Scientist: A serine in the first turn of a helix offers both its hydroxyl and its backbone to a binder at this site on the acetolactate synthase small subunit from Pseudomonadota.

The target sequence is: MKHIISVLLENEPGALSRVVGLFSARGYNIETLTVAPTEDSSLSRLTIVSIGSDDVIEQITKHLNRLIEVVKVVDLTEGAHIERELMLIKVRAVGKEREEMKRMADIFRGRIIDVTEKTYTMELTGASDKLDAFIQALDATAILETVRTGSSGIGRGERILKV

The starting minibinder is: SEELRRRNAAEGYRLMQAGAEAADRILAAFLASGDKDHRLLISLRVHLDPPSVEISVNVEPAPRPGQ

Predicted complex (target, then binder):
Amino acid sequence: MKHIISVLLENEPGALSRVVGLFSARGYNIETLTVAPTEDSSLSRLTIVSIGSDDVIEQITKHLNRLIEVVKVVDLTEGAHIERELMLIKVRAVGKEREEMKRMADIFRGRIIDVTEKTYTMELTGASDKLDAFIQALDATAILETVRTGSSGIGRGERILKV
Amino acid sequence: SEELRRRNAAEGYRLMQAGAEAADRILAAFLASGDKDHRLLISLRVHLDPPSVEISVNVEPAPRPGQ
């Protein structure tokens, strides 16, 4: 089962390494880890995607809360939430492929952000499974370069992650 | 095989730890710069078969008011 864990983290040297070390030491799964500073320069928001049982995720949450740098931990999967990941993907687009790639971008509501004589670069935003489906729908030989940010998640409604 | 999977998992965690150490250094450098005109996003993605870790570092202009 996929879980999206949001962590509010103090910006101390080695804080990310200690979080990852916790997962490594106990063999917990990490699919992705995404971090960005918040508006408060002393704090960063971490989004961790982990596959495990509810019991394992509860243990992960408990261990995370023991870290001095960890201010708050929420398992977003337990409630209504929004998950988004940004993908930039460069594809071969020559001859008839140019029309095909444009149609694919339109179907998945992506944006063509760069055009050359032989390539398109597209921007897609969505849940990670939407981005996976886009990649699977393409001829693998046409994919030249892919960059993905990993998922960021936030709770729906009035719920907020605060100190 | 099970042994291969365990070796791949161990290597994946080791690579993820190295990636986290790099991310810590990048984040620390960005914050120390005092840059308020940009925002930073760091992502790590783990693969276990074969083991690899992808790191992406994105520095973009901060959003302008009025959005």
């Amino acid at each position: 089962m996929k879980h999206i864990i949001s962590v509010l983290l103090e910006n101390e040297p080695g804080a990310l390494s200690r979080v990852v070390g916790l997962f490594s030491a106990r063999g917990y799964n990490i699919e992705t880890l995404t971090v960005a500073p918040t508006e408060d320069s002393s704090l960063s928001r971490l989004t961790i995607v982990s596959i495990g049982s509810d019991d394992v995720i509860e243990q992960i949450t408990k261990h995370l809360n023991r870290l001095i740098e960890v201010v708050k931990v929420v398992d977003l999967t337990e409630g209504a939430h929004i998950e988004r990941e940004l993908m930039l993907i460069k594809v071969r687009a020559v001859g008839k492929e140019r029309e095909e790639m444009k149609r694919m971008a339109d179907i998945f509501r992506g944006r063509i952000i760069d055009v050359t004589e032989k390539t398109y670069t597209m921007e897609l935003t969505g849940a990670s499974d939407k981005l996976d489906a886009f990649i699977q729908a393409l001829d693998a030989t046409a994919i030249l370069e892919t960059v993905r940010t990993g998922s960021s998640g936030i709770g729906r409604g009035e719920r907020i992650l605060k100190v | 095989s099970e042994e291969l999977r365990r070796r791949n998992a161990a290597e994946g965690y080791r690579l993820m730890q190295a990636g986290a150490e790099a991310a810590d250094r990048i984040l620390a450098a960005f914050l120390a710069s005092g840059d308020k005109d940009h925002r930073l996003l760091i992502s790590l993605r783990v693969h276990l078969d074969p083991p690899s870790v992808e790191i992406s570092v994105n520095v973009e202009p901060a959003p302008r008011p009025g959005q």

How do they meet?

Colleague: The binder's helix lies across that serine, target S17, while its first strand pairs with the target strand from E31 to V35. All structures here are computed, and so is every verdict on whether an edit strengthens, weakens or maintains binding; nothing is measured.

Scientist: What does S56I do? That serine, on the binder's second strand, only grazes target V147, R148 and T149.

Colleague: The mutant ranks better and becomes the incumbent, the design that further edits build on. Isoleucine rests against target V147 and R148, probably covering surface that serine is too small to reach.

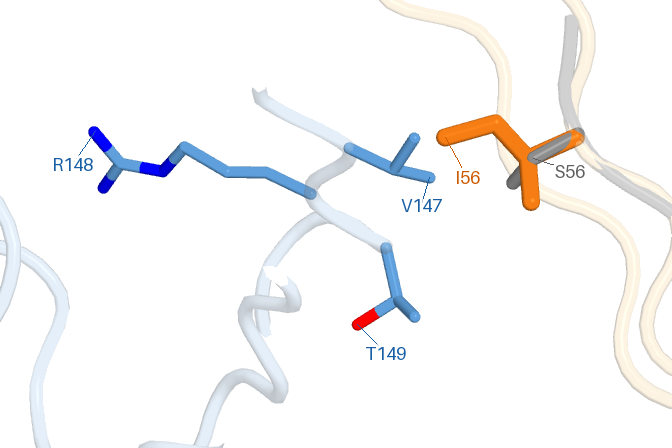
S56I is shown with the old side chain in gray, the new one in orange, and target V147, R148 and T149 in blue. Each close-up shows one of several predicted models, with close polar atoms joined by dashes; the text counts only contacts that most of the models share.

Scientist: And E21R, on the helix? The glutamate's backbone hydrogen bonds to target S17.

Colleague: It ranks about level, so the incumbent stays. Arginine keeps that bond, which needs no particular side chain, and this may be why reversing the charge matters little.

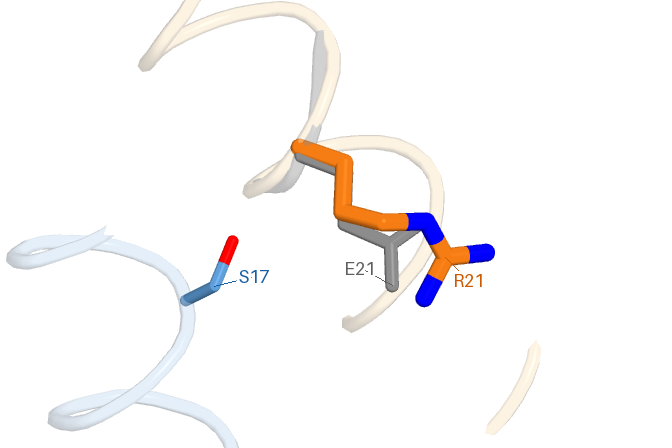
E21R is shown beside target S17.

Scientist: Binder D24, also on the helix, lies against target G14 and L16. It hydrogen bonds to the backbone of A15, L16 and S17, and to the S17 side chain. What about D24S?

Colleague: That is expected to be a weaker binder. Serine merely brushes target L16 and S17, and the hydrogen bonds disappear. Aspartate probably caps the target helix, its negative carboxylate accepting bonds from the free NH groups of the first turn.

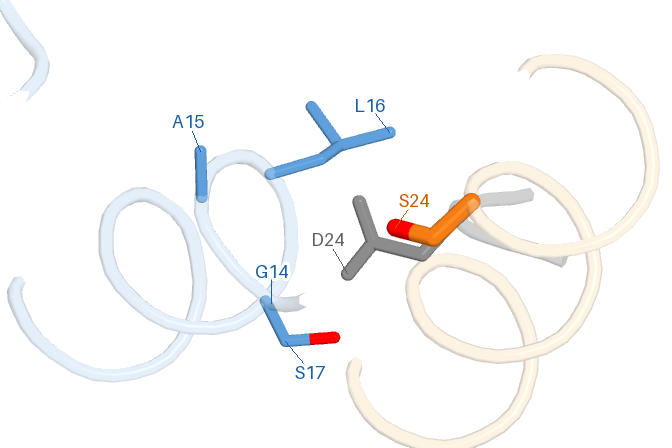
D24S is shown with target G14 through S17.

Scientist: How does E21N fare, back where the binder's backbone bonds to target S17?

Colleague: The ranking is essentially unchanged, and glutamate remains. Asparagine makes its own hydrogen bond to target S17, apparently an even trade.

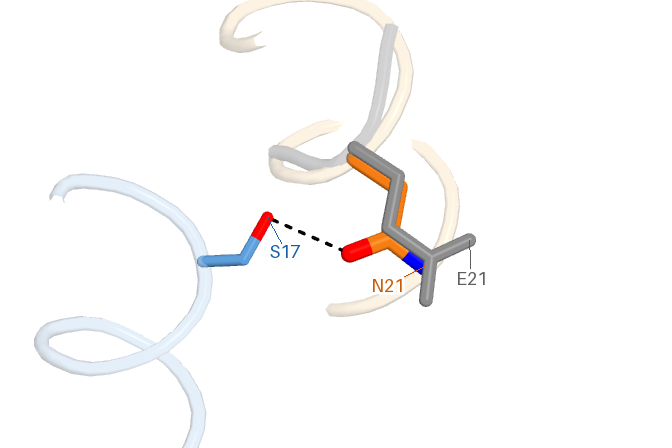
E21N appears next to target S17.

Scientist: What if D24A replaces the aspartate that bonds to target A15, L16 and S17?

Colleague: The mutant ranks far worse. Alanine has only a glancing contact with target L16. It cannot cap the helix, and it lacks even serine's polarity, which may explain the larger drop.

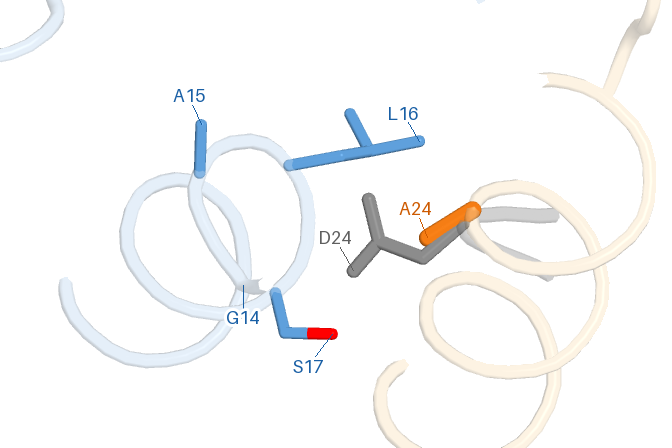
D24A appears with target G14 through S17.

Scientist: On the first strand, binder R45 leans on target T32 and forms a salt bridge with E85, though it sits near the positive R148. What comes of R45N?

Colleague: It ranks worse than the incumbent. Asparagine bonds to the backbone of target R148 but gives up the salt bridge and the T32 contact. Those losses seem to outweigh any relief from charge repulsion.

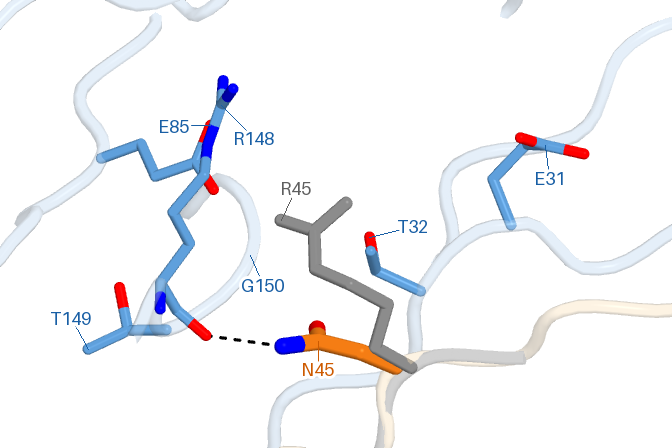
R45N is shown among target residues including T32, E85 and R148.

Scientist: Binder L27, on the helix, sits against target P37. How about L27Y?

Colleague: A much weaker binder is expected. Tyrosine touches target V35, A36, P37 and S44, hydrogen bonding to S44 and the A36 backbone. However, binder F30 and L31 lose their hold on target P37, and binder I42 its packing against V35. The ring likely makes its contacts by displacing well-fitted neighbors.

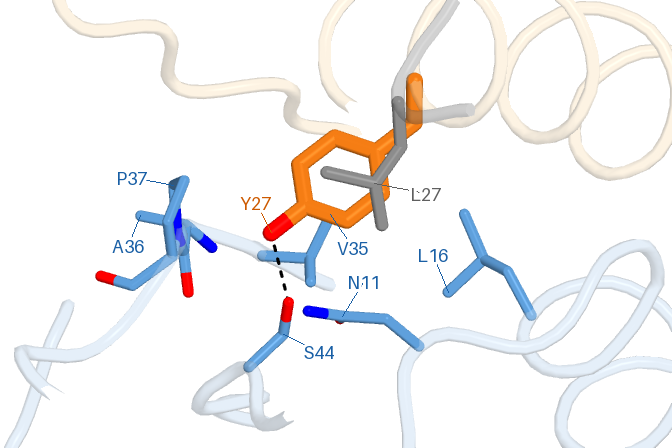
L27Y is shown with target residues including V35, A36, P37 and S44.

Scientist: And D24Y, in place of the aspartate at the start of the target's helix?

Colleague: This one ranks worse. Tyrosine lies against target E12 and P13 instead, making none of the capping bonds. That packing may soften the loss compared with alanine, but it does not seem to replace the carboxylate.

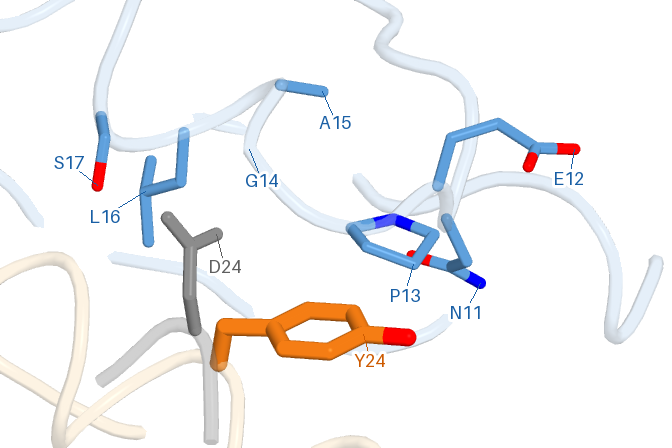
D24Y is shown with target N11 through S17.

Scientist: Binder V46, on the first strand, pairs backbone to backbone with target E31. What does V46L give?

Colleague: It is expected to be a stronger binder, and joins S56I in the incumbent. The backbone bond persists, while binder Y13 leaves target G27 and settles against F23 and I30. Leucine gains no contact itself, so the benefit may be indirect.

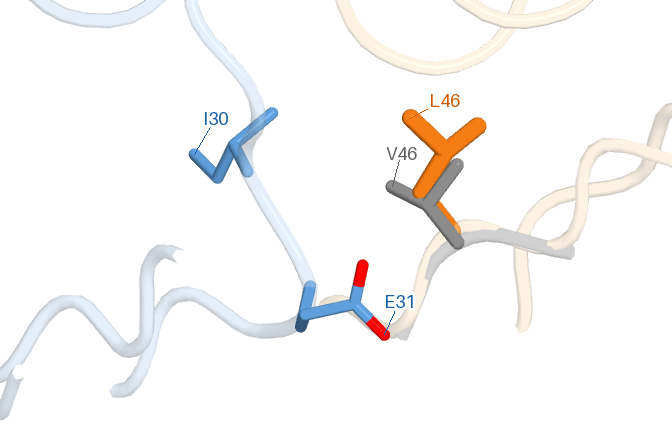
V46L appears beside target I30 and E31.

Scientist: In this incumbent, binder E21 still bonds through its backbone to target S17. What does E21R do here?

Colleague: It ranks much the same and is not kept. The bond is unchanged, again suggesting that the side chain matters little.

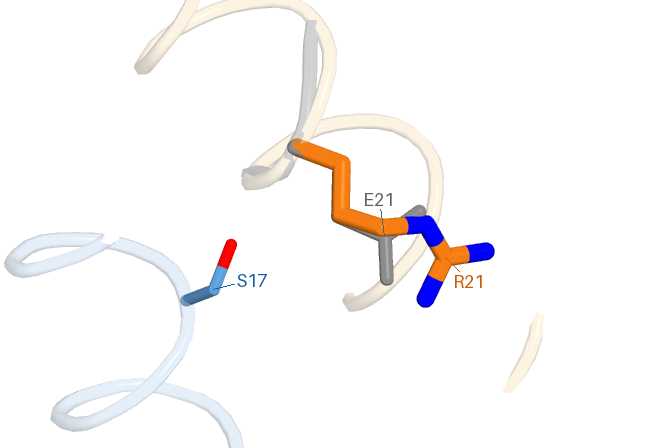
E21R is drawn with target S17.

Scientist: Binder A23, on the helix, just skims target L16. What happens with A23K?

Colleague: The mutant ranks far worse. Its placement on the target is too uncertain for contacts to explain why. One possibility is that a long, charged side chain cannot fit where alanine does.

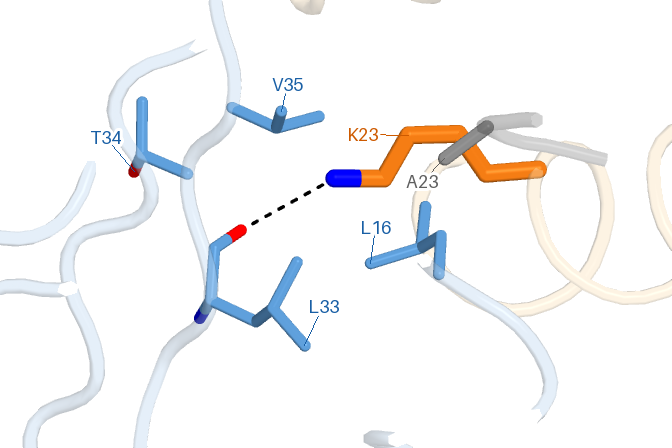
A23K is drawn with target L16, L33, T34 and V35.

Scientist: How about L41Q? That first-strand leucine touches target T34 and T149.

Colleague: Predicted binding is about the same, so leucine stays. Glutamine keeps the contact with target T34 and loses T149, which suggests that this spot tolerates a polar side chain.

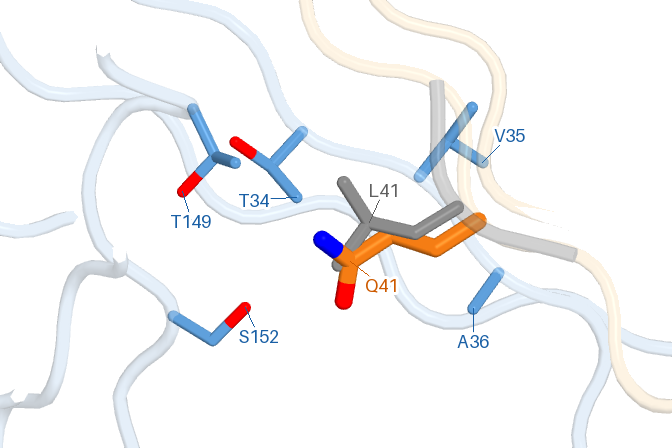
L41Q appears among target residues including T34 and T149.

Scientist: On the second strand, binder N58 hardly reaches target L86. And N58I?

Colleague: It ranks better and is carried forward with S56I+V46L. Isoleucine nestles against target L86, whose hydrocarbon side chain probably prefers a nonpolar partner to an amide.

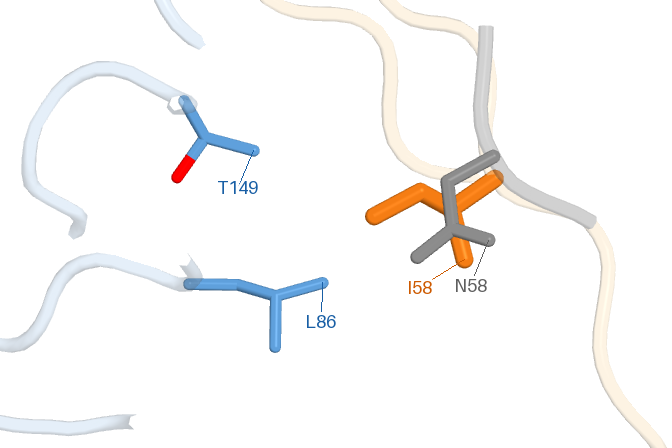
N58I is shown with target L86 and T149.

Scientist: Binder Y13, on the helix, contacts target F23, S24 and I30 and hydrogen bonds to the Y28 backbone. What does Y13L do?

Colleague: It roughly ties with the incumbent, which keeps tyrosine. Leucine shifts to target G27 and N29, while binder Q17 gains a bond to target S24 and binder L46 touches N29. The new contacts may offset those lost.

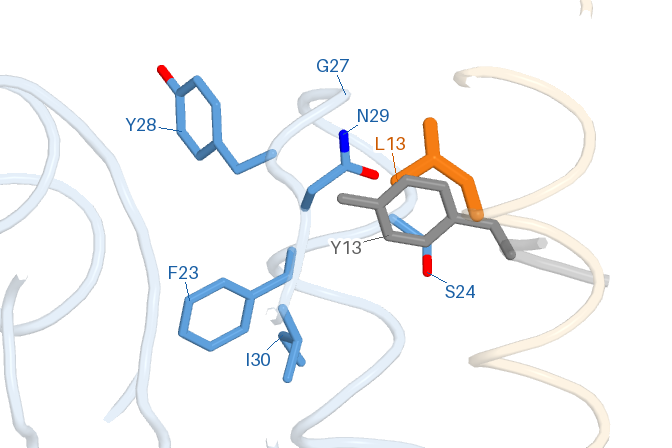
Y13L is shown with target F23, S24 and G27 through I30.

Scientist: What about L46P, at the leucine whose backbone pairs with target E31?

Colleague: The expectation is a weaker binder. Proline only brushes target I30 and E31, and the backbone bond is gone, plausibly because proline has no NH to donate. Binder Y13 also slips off target F23 and I30.

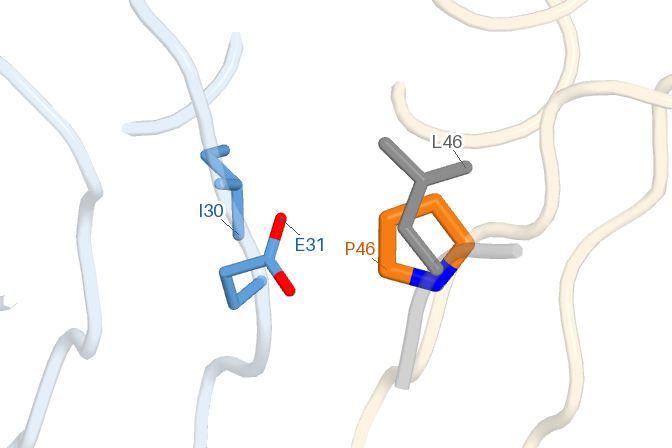
L46P appears with target I30 and E31.

Scientist: Binder M16, on the helix, lies against target V20 and I30. How does M16D compare?

Colleague: It ranks far worse. Aspartate scarcely reaches target V20, and binder Y13 loses its contacts with F23, Y28 and I30. A short, charged group is probably a poor match for this hydrophobic patch.

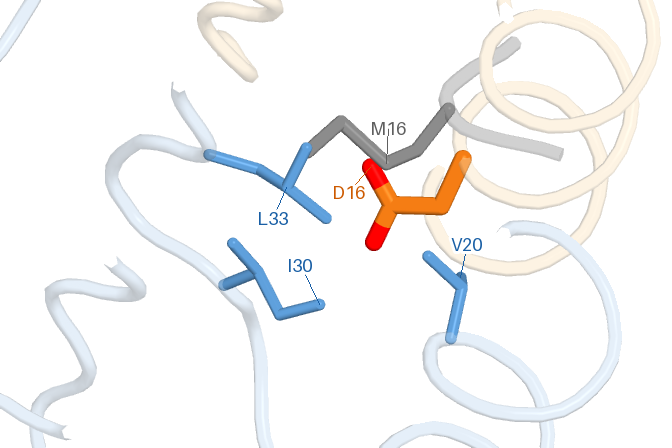
M16D is drawn with target V20, I30 and L33.

Scientist: Which design is best overall?

Colleague: The one with S56I+V46L+N58I. It ranks far better than the start, and its interface is predicted with confidence.

Its sequence is: SEELRRRNAAEGYRLMQAGAEAADRILAAFLASGDKDHRLLISLRLHLDPPSVEIIVIVEPAPRPGQ

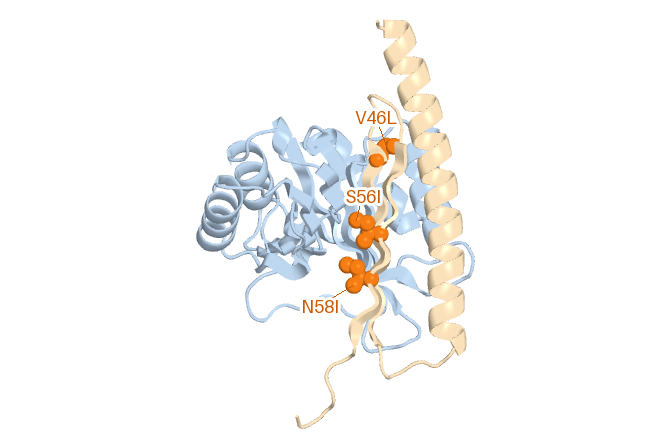
The final complex shows the target in pale blue and the binder in pale orange, with the side chains from S56I+V46L+N58I as orange spheres.

Scientist: So what does this target want from a binder?

Colleague: On the binder's helix, the predictions favor aspartate at 24 to cap the target helix at A15 to S17, a hydrophobic methionine at 16 against target V20 and I30, and alanine over lysine at 23. They prefer leucine at 27, sharing target P37 with binder F30 and L31.

On the strands, they favor intact backbone pairing at binder positions 42, 44 and 46, with leucine at 46, and arginine at 45 to meet target E85. Nonpolar isoleucines at 56 and 58 suit the target surface around V147, R148 and L86. Binder positions 13, 21 and 41 tolerate the edits tried.

The predictions disfavor losing the carboxylate at binder position 24 or the salt bridge at 45, and putting aspartate at 16, lysine at 23, a bulky tyrosine at 27 or proline at 46.